User: My target is a Pseudovibrio protein containing a magnesium transporter MgtE intracellular domain, and my binder is a 73-residue minibinder.

Target: MKSLKLASVGGVFLFAASVASLAQETQEPLDEVTKQAIEDALNYCENVSEDAEAIRMKWQMRAMFDAEEQMNAKIAQLDEKVAELREWVERREQILQRAEGHVVDIYSKMRAEAAAEQLSTLDDITAVSVLMQMKARQAGAILAEMPAERAAYLTDTMALLTQKYSKGADS

Starting binder: QMSPYTFAELLKMNLPELEVAAAELRRAIDALIGSDDPDDDDPLDNPDDGEARFLIILYFAAKSRIREARRAQ

Where do they meet?

Advisor: The site is a mostly helical surface, chiefly target L131 to K164, rich in alanine, methionine and threonine. The binder covers it mainly with helices 1 and 4. Every structure and outcome here reflects a computed prediction of the interface, with no laboratory measurement behind it. Each mutant is built on and compared with the reference, the best design so far.

User: Binder R65, in helix 4, rests against target A144. Briefly: R65→E and binding?

Advisor: Impairs it, by prediction. The mutant has no reliable placement on the target. One possible cause is repulsion, since binder E68 already lies near target E145 and this adds more negative charge.

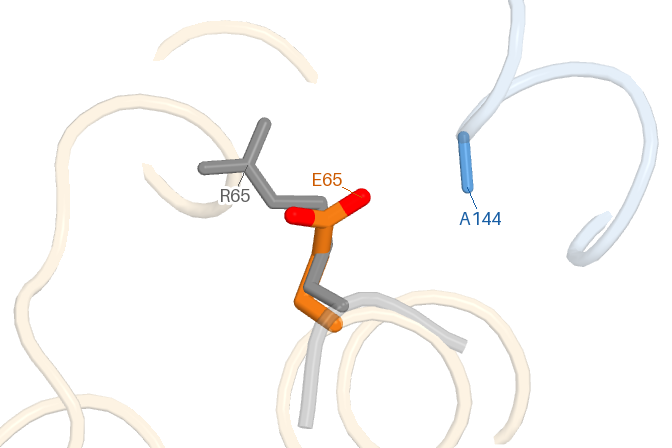
R65→E overlaid on the reference pose near target A144, with the old side chain gray, the new one orange and target residues blue. The close-ups each come from a single predicted structure, whose polar contacts are dashed; some don't hold up in repeat predictions, and the text doesn't count them.

User: In helix 4, binder F54 contacts target T155, M158, A159 and T162, while E68 neighbors target E145. Is F54→A/E68→H bad news for binding?

Advisor: Yes, predicted binding suffers, and the docking becomes uncertain. Losing the large ring may outweigh any relief of charge repulsion, though the two effects cannot be separated.

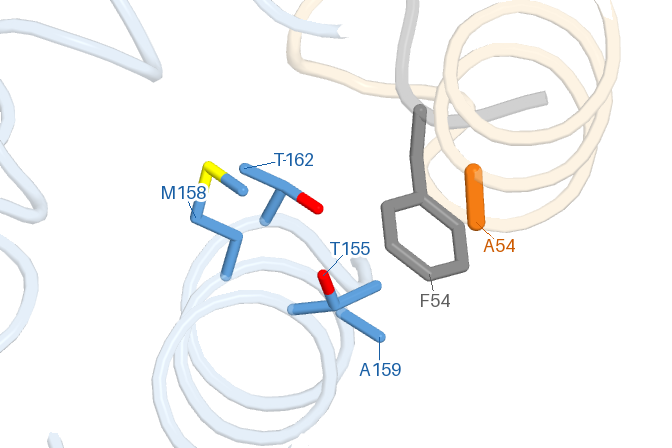
F54→A beside target T155, M158, A159 and T162.

User: Binder F7, in helix 1, touches target L143, A151 and T155. How would binding shift with F7→Y?

Advisor: It would probably strengthen greatly, and this mutant becomes the reference. Y7 lies against target A151, A152 and T155. Tyrosine keeps the ring, and its hydroxyl may favor a better seating along this target helix.

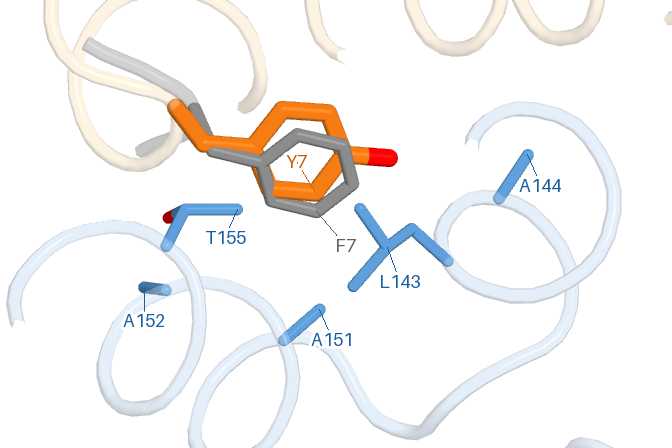
F7→Y among target L143, A144, A151, A152 and T155.

User: Suppose F54→H replaced the ring lying on target T155, M158, A159 and T162. Would the binder be poorer?

Advisor: Yes, a far poorer one is predicted. H54 keeps only A159, and binder L58 leaves target T155, although binder Y7 and R53 gain hydrogen bonds to the target backbone. Histidine is probably too small and polar for this patch.

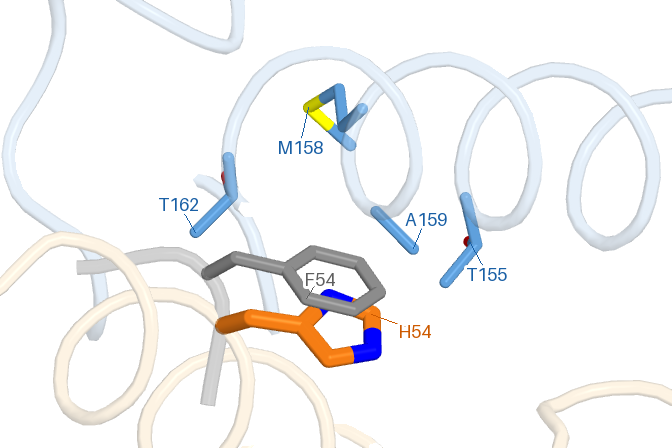
F54→H beside target T155, M158, A159 and T162.

User: Binder A8, in helix 1, grazes target A152. A8→L: good idea or bad idea?

Advisor: Bad idea; modelled binding drops. Leucine still only grazes A152, so the contacts do not explain the loss.

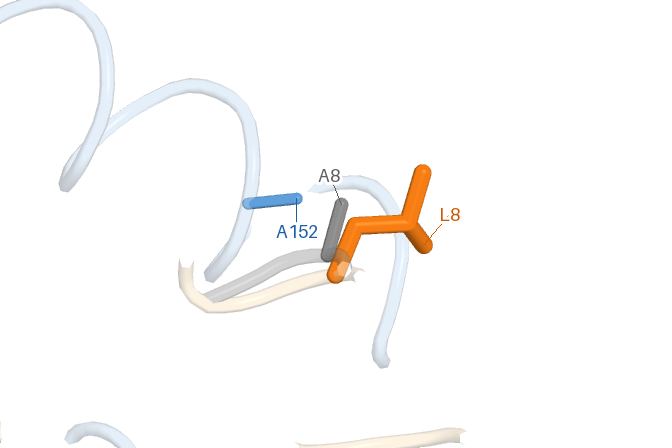
A8→L beside target A152.

User: Binder G50, in helix 4, hardly reaches target M132 and T162. Would ordering G50→P give me a better binder?

Advisor: Yes, a better one by prediction, and it becomes the reference. P50 settles against target L96 and T162. Proline adds nonpolar surface and may also steady the backbone near the helix's start.

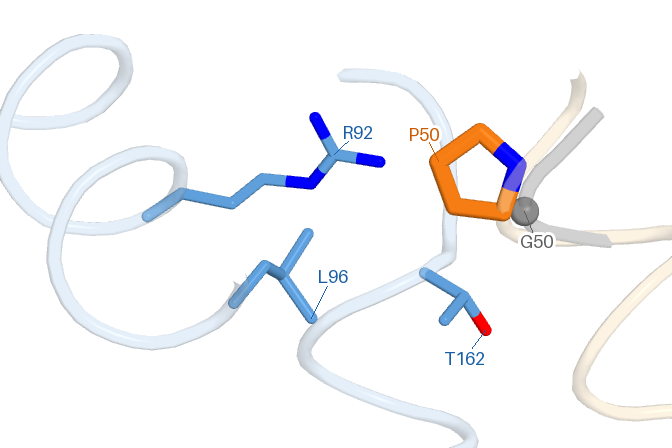
G50→P with target R92, L96 and T162.

User: Back to binder F54, spanning target T155, M158, A159 and T162. Briefly: F54→L and binding?

Advisor: Impairs it severely in the prediction. L54 holds M158 and A159 but misses the threonines, and binder I57 loses target M132. Hydrophobicity alone seems insufficient without phenylalanine's shape.

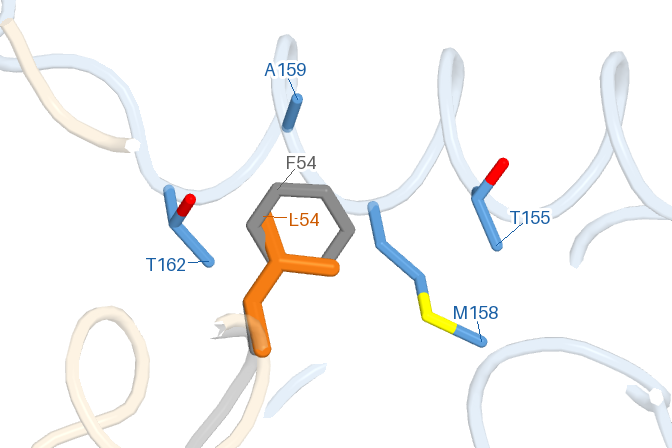
F54→L beside target T155, M158, A159 and T162.

User: Binder E51, in helix 4, brushes target T162 and K164. Is E51→L bad news?

Advisor: No, it's neutral news for predicted binding, and the reference keeps E51. L51 merely brushes T162, suggesting that neither side chain contributes much.

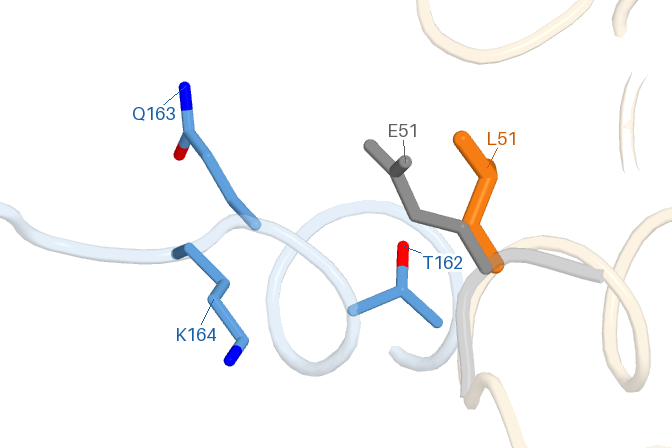
E51→L near target T162, Q163 and K164.

User: Binder F60, in helix 4, leans on target A136 and R137, while F54 covers the patch around target M158. How would binding shift with F54→L/F60→H?

Advisor: It would likely weaken sharply. L54 again misses the threonines, H60 retains only R137, and binder I57 loses target M132. F54→L is very costly alone, so histidine's share is unclear.

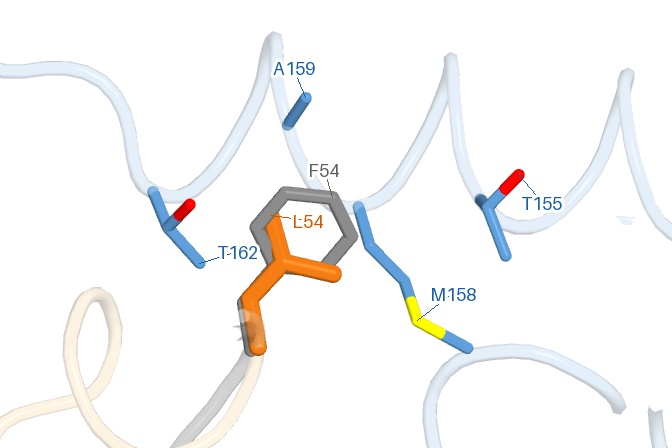
F54→L from the double mutant, with target T155, M158, A159 and T162.

User: Binder Y7 sits on target A151, A152 and T155, and E51 skims target T162 and K164. Suppose Y7→K/E51→K were present. Would the binder be poorer?

Advisor: Yes, it is expected to be much poorer, with no dependable bound arrangement. Lysine may suit the alanine patch badly, and K51 may repel target K164, but neither cause is isolated.

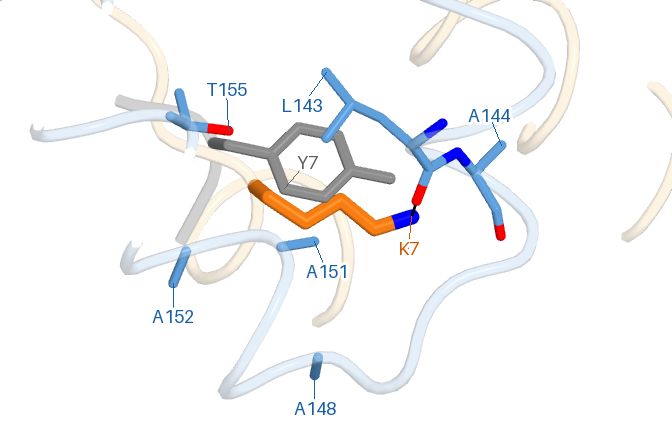
Y7→K among target L143, A144, A148, A151, A152 and T155.

User: Binder F60 lies across target A136 and R137. F60→L alone: good idea or bad idea?

Advisor: Bad idea; computed binding drops steeply. L60 keeps only R137. Binder D41 loses its salt bridge to that arginine, and binder I57 and A61 part from target M132 and G140, respectively. A broad ring here may help seat the whole helix.

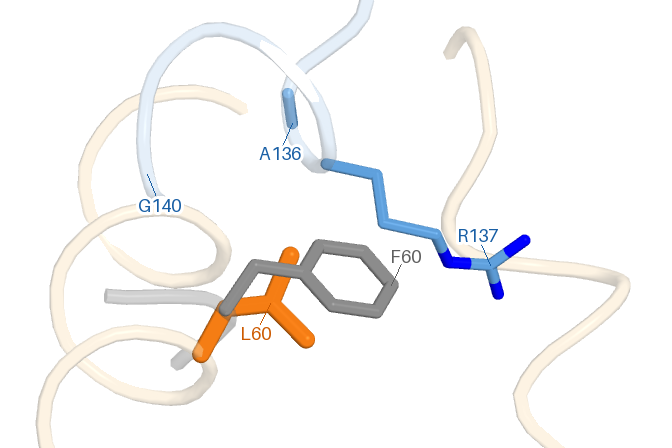
F60→L beside target A136, R137 and G140.

User: Binder S64, in helix 4, lightly touches target G140, A141 and A144. Would ordering S64→A give me a better binder?

Advisor: No, an equivalent one is predicted, so S64 stays. A64 just reaches A141 and A144, and the hydroxyl appears dispensable.

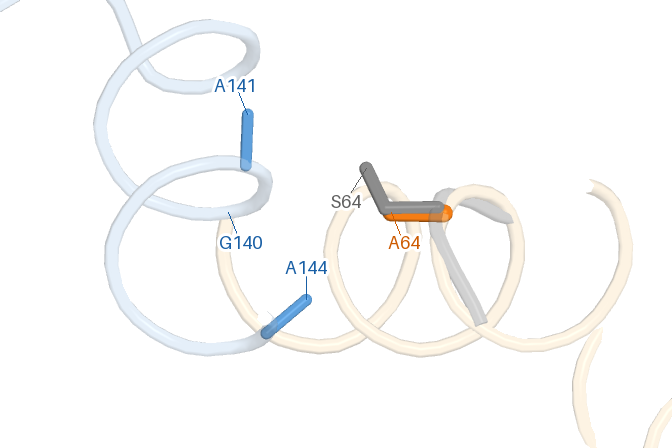
S64→A near target G140, A141 and A144.

User: Binder L58, in helix 4, presses against target T155. Briefly: L58→Q and binding?

Advisor: Impairs it greatly, as modelled. Q58 finds no lasting target contact, and binder I57 loses target M132, though binder Y7 gains a hydrogen bond to target A144's backbone. The polar amide probably cannot replace leucine's nonpolar packing.

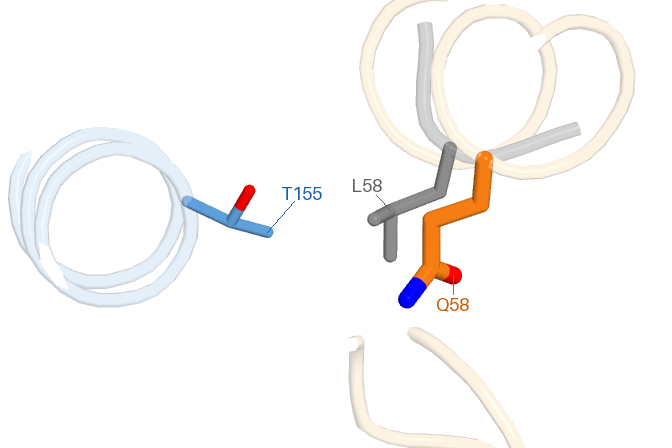
L58→Q beside target T155.

User: Binder R53, in helix 4, contacts target M132 and hydrogen-bonds to its backbone, and F54 covers the target's M158 patch. Is R53→P/F54→W bad news?

Advisor: Yes, predicted binding suffers badly, and no trustworthy pose emerges. Proline cannot donate that hydrogen bond and may distort the helix, while tryptophan may be too bulky. Either or both could be responsible.

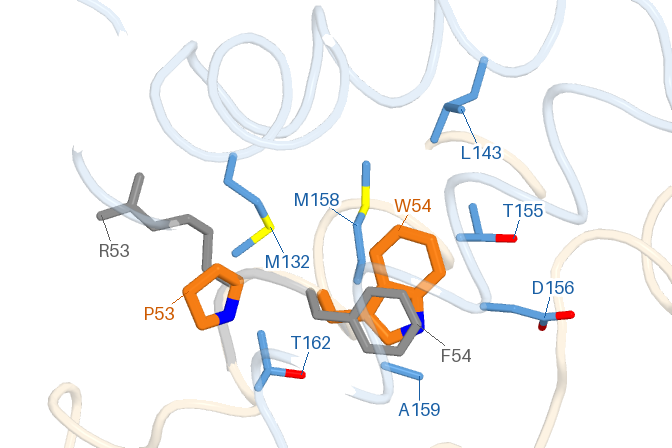
R53→P/F54→W overlaid on the reference pose, with target residues including M132, T155, M158, A159 and T162.

User: Binder A61, in helix 4, fits against target G140, and F54 meets target T155, M158, A159 and T162. How would binding shift with F54→V/A61→G?

Advisor: It would likely weaken a great deal. V54 trades T155 for target M132, which binder I57 loses, and G61 only skims target G140 and A144. Both mutations remove bulk and tend to destabilize helices, so both may contribute.

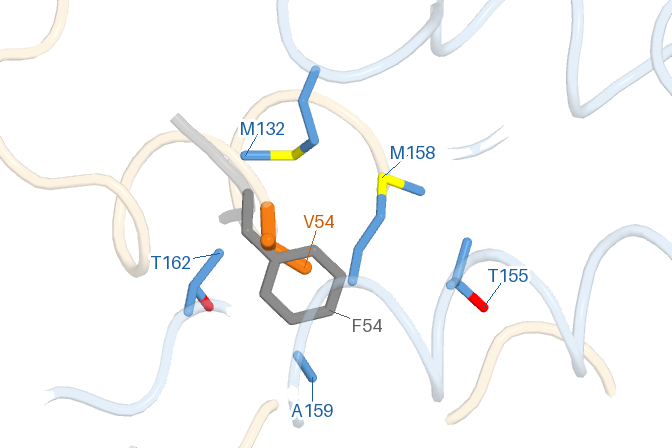
F54→V with target M132, T155, M158, A159 and T162.

User: Binder R53 holds target M132 by packing and a backbone hydrogen bond, and F60 rests on target A136 and R137. Would ordering R53→Q/F60→Y give me a better binder?

Advisor: Yes, a better one is predicted, and it becomes the reference. Q53 still lies against M132 and hydrogen-bonds to the backbones of target M132 and M134, while Y60 keeps the old ring's partners. Binder F54 gains target M132, and binder D41 loses its salt bridge to target R137. The shorter, neutral glutamine may fit this stretch of backbone better, though this pair alone cannot assign credit.

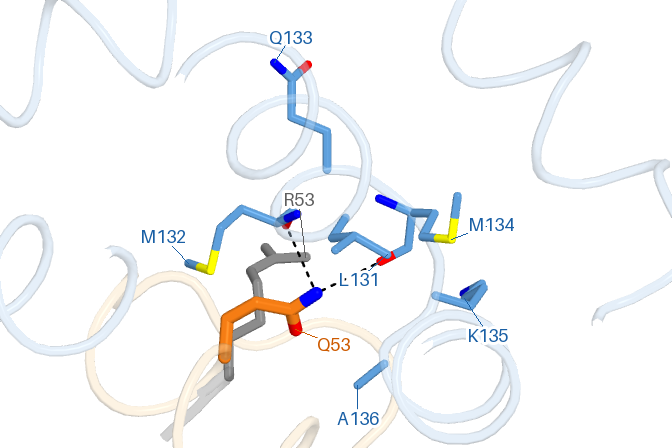
R53→Q beside target L131 through A136.

User: Binder T6, in a loop, scarcely meets target D156, and F54 now contacts target M132, T155, M158, A159 and T162. Suppose T6→R/F54→M were present. Would the binder be poorer?

Advisor: Yes, poorer by prediction. R6 forms a salt bridge with D156, and binder D45 gains a hydrogen bond to target A136's backbone, but M54 loses the threonines. The missing ring plausibly outweighs those polar gains.

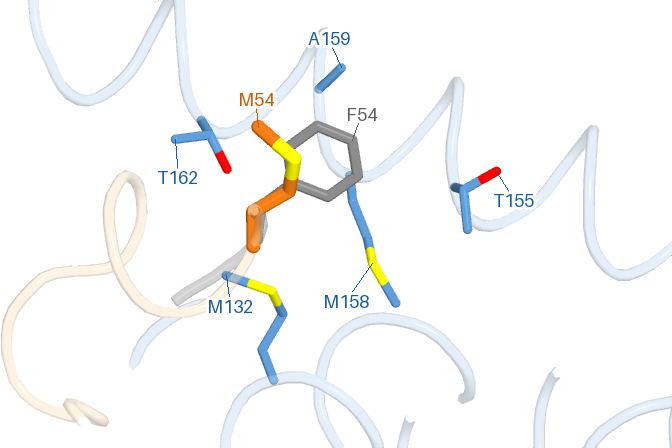
F54→M with target M132, T155, M158, A159 and T162.

User: Binder Y60 leans on target A136 and R137. Y60→F: good idea or bad idea?

Advisor: Neither, really. Predicted binding holds steady, and the reference keeps Y60. F60 has the same partners, and binder D41 regains its salt bridge to target R137. The hydroxyl therefore seems optional, pointing to R53→Q as the source of the earlier gain.

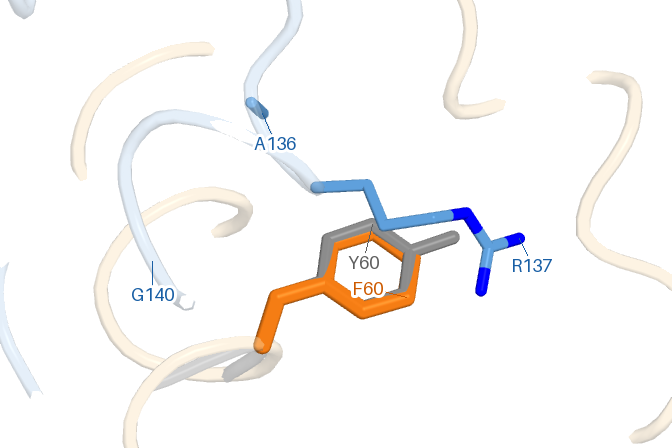
Y60→F beside target A136, R137 and G140.

User: Which design comes out best overall?

Advisor: The one carrying F7→Y/G50→P/R53→Q/F60→Y. It has a confidently modelled interface and is predicted to bind far better than the start.

Its sequence: QMSPYTYAELLKMNLPELEVAAAELRRAIDALIGSDDPDDDDPLDNPDDPEAQFLIILYYAAKSRIREARRAQ

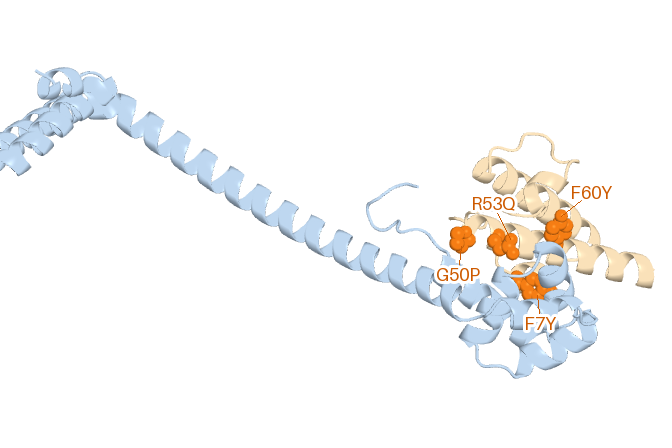
The final complex, with the target pale blue, the binder pale orange and side chains that differ from the start as orange spheres.

User: What does this target want from a binder?

Advisor: The predictions favor aromatic rings laid over its small helical side chains and methionines. On the binder, that means tyrosine at 7 against target A151, A152 and T155, phenylalanine at 54 on the patch around target M158, and phenylalanine or tyrosine at 60 over target A136 and R137. They also favor proline at 50, which touches target R92 in the final model, glutamine at 53 for hydrogen bonds to the target backbone, and leucine at 58. Binder L11, I56, I57 and A61 supply further nonpolar packing.

Above all, they argue against replacing F54: every mutant that does so fares worse, although only histidine and leucine appear alone. They also disfavor leucine at 8 or 60, glutamine at 58 and glutamate at 65. Binder positions 51 and 64 tolerate leucine and alanine, respectively, without benefit, and an added salt bridge appears to count for less than a well-fitted ring.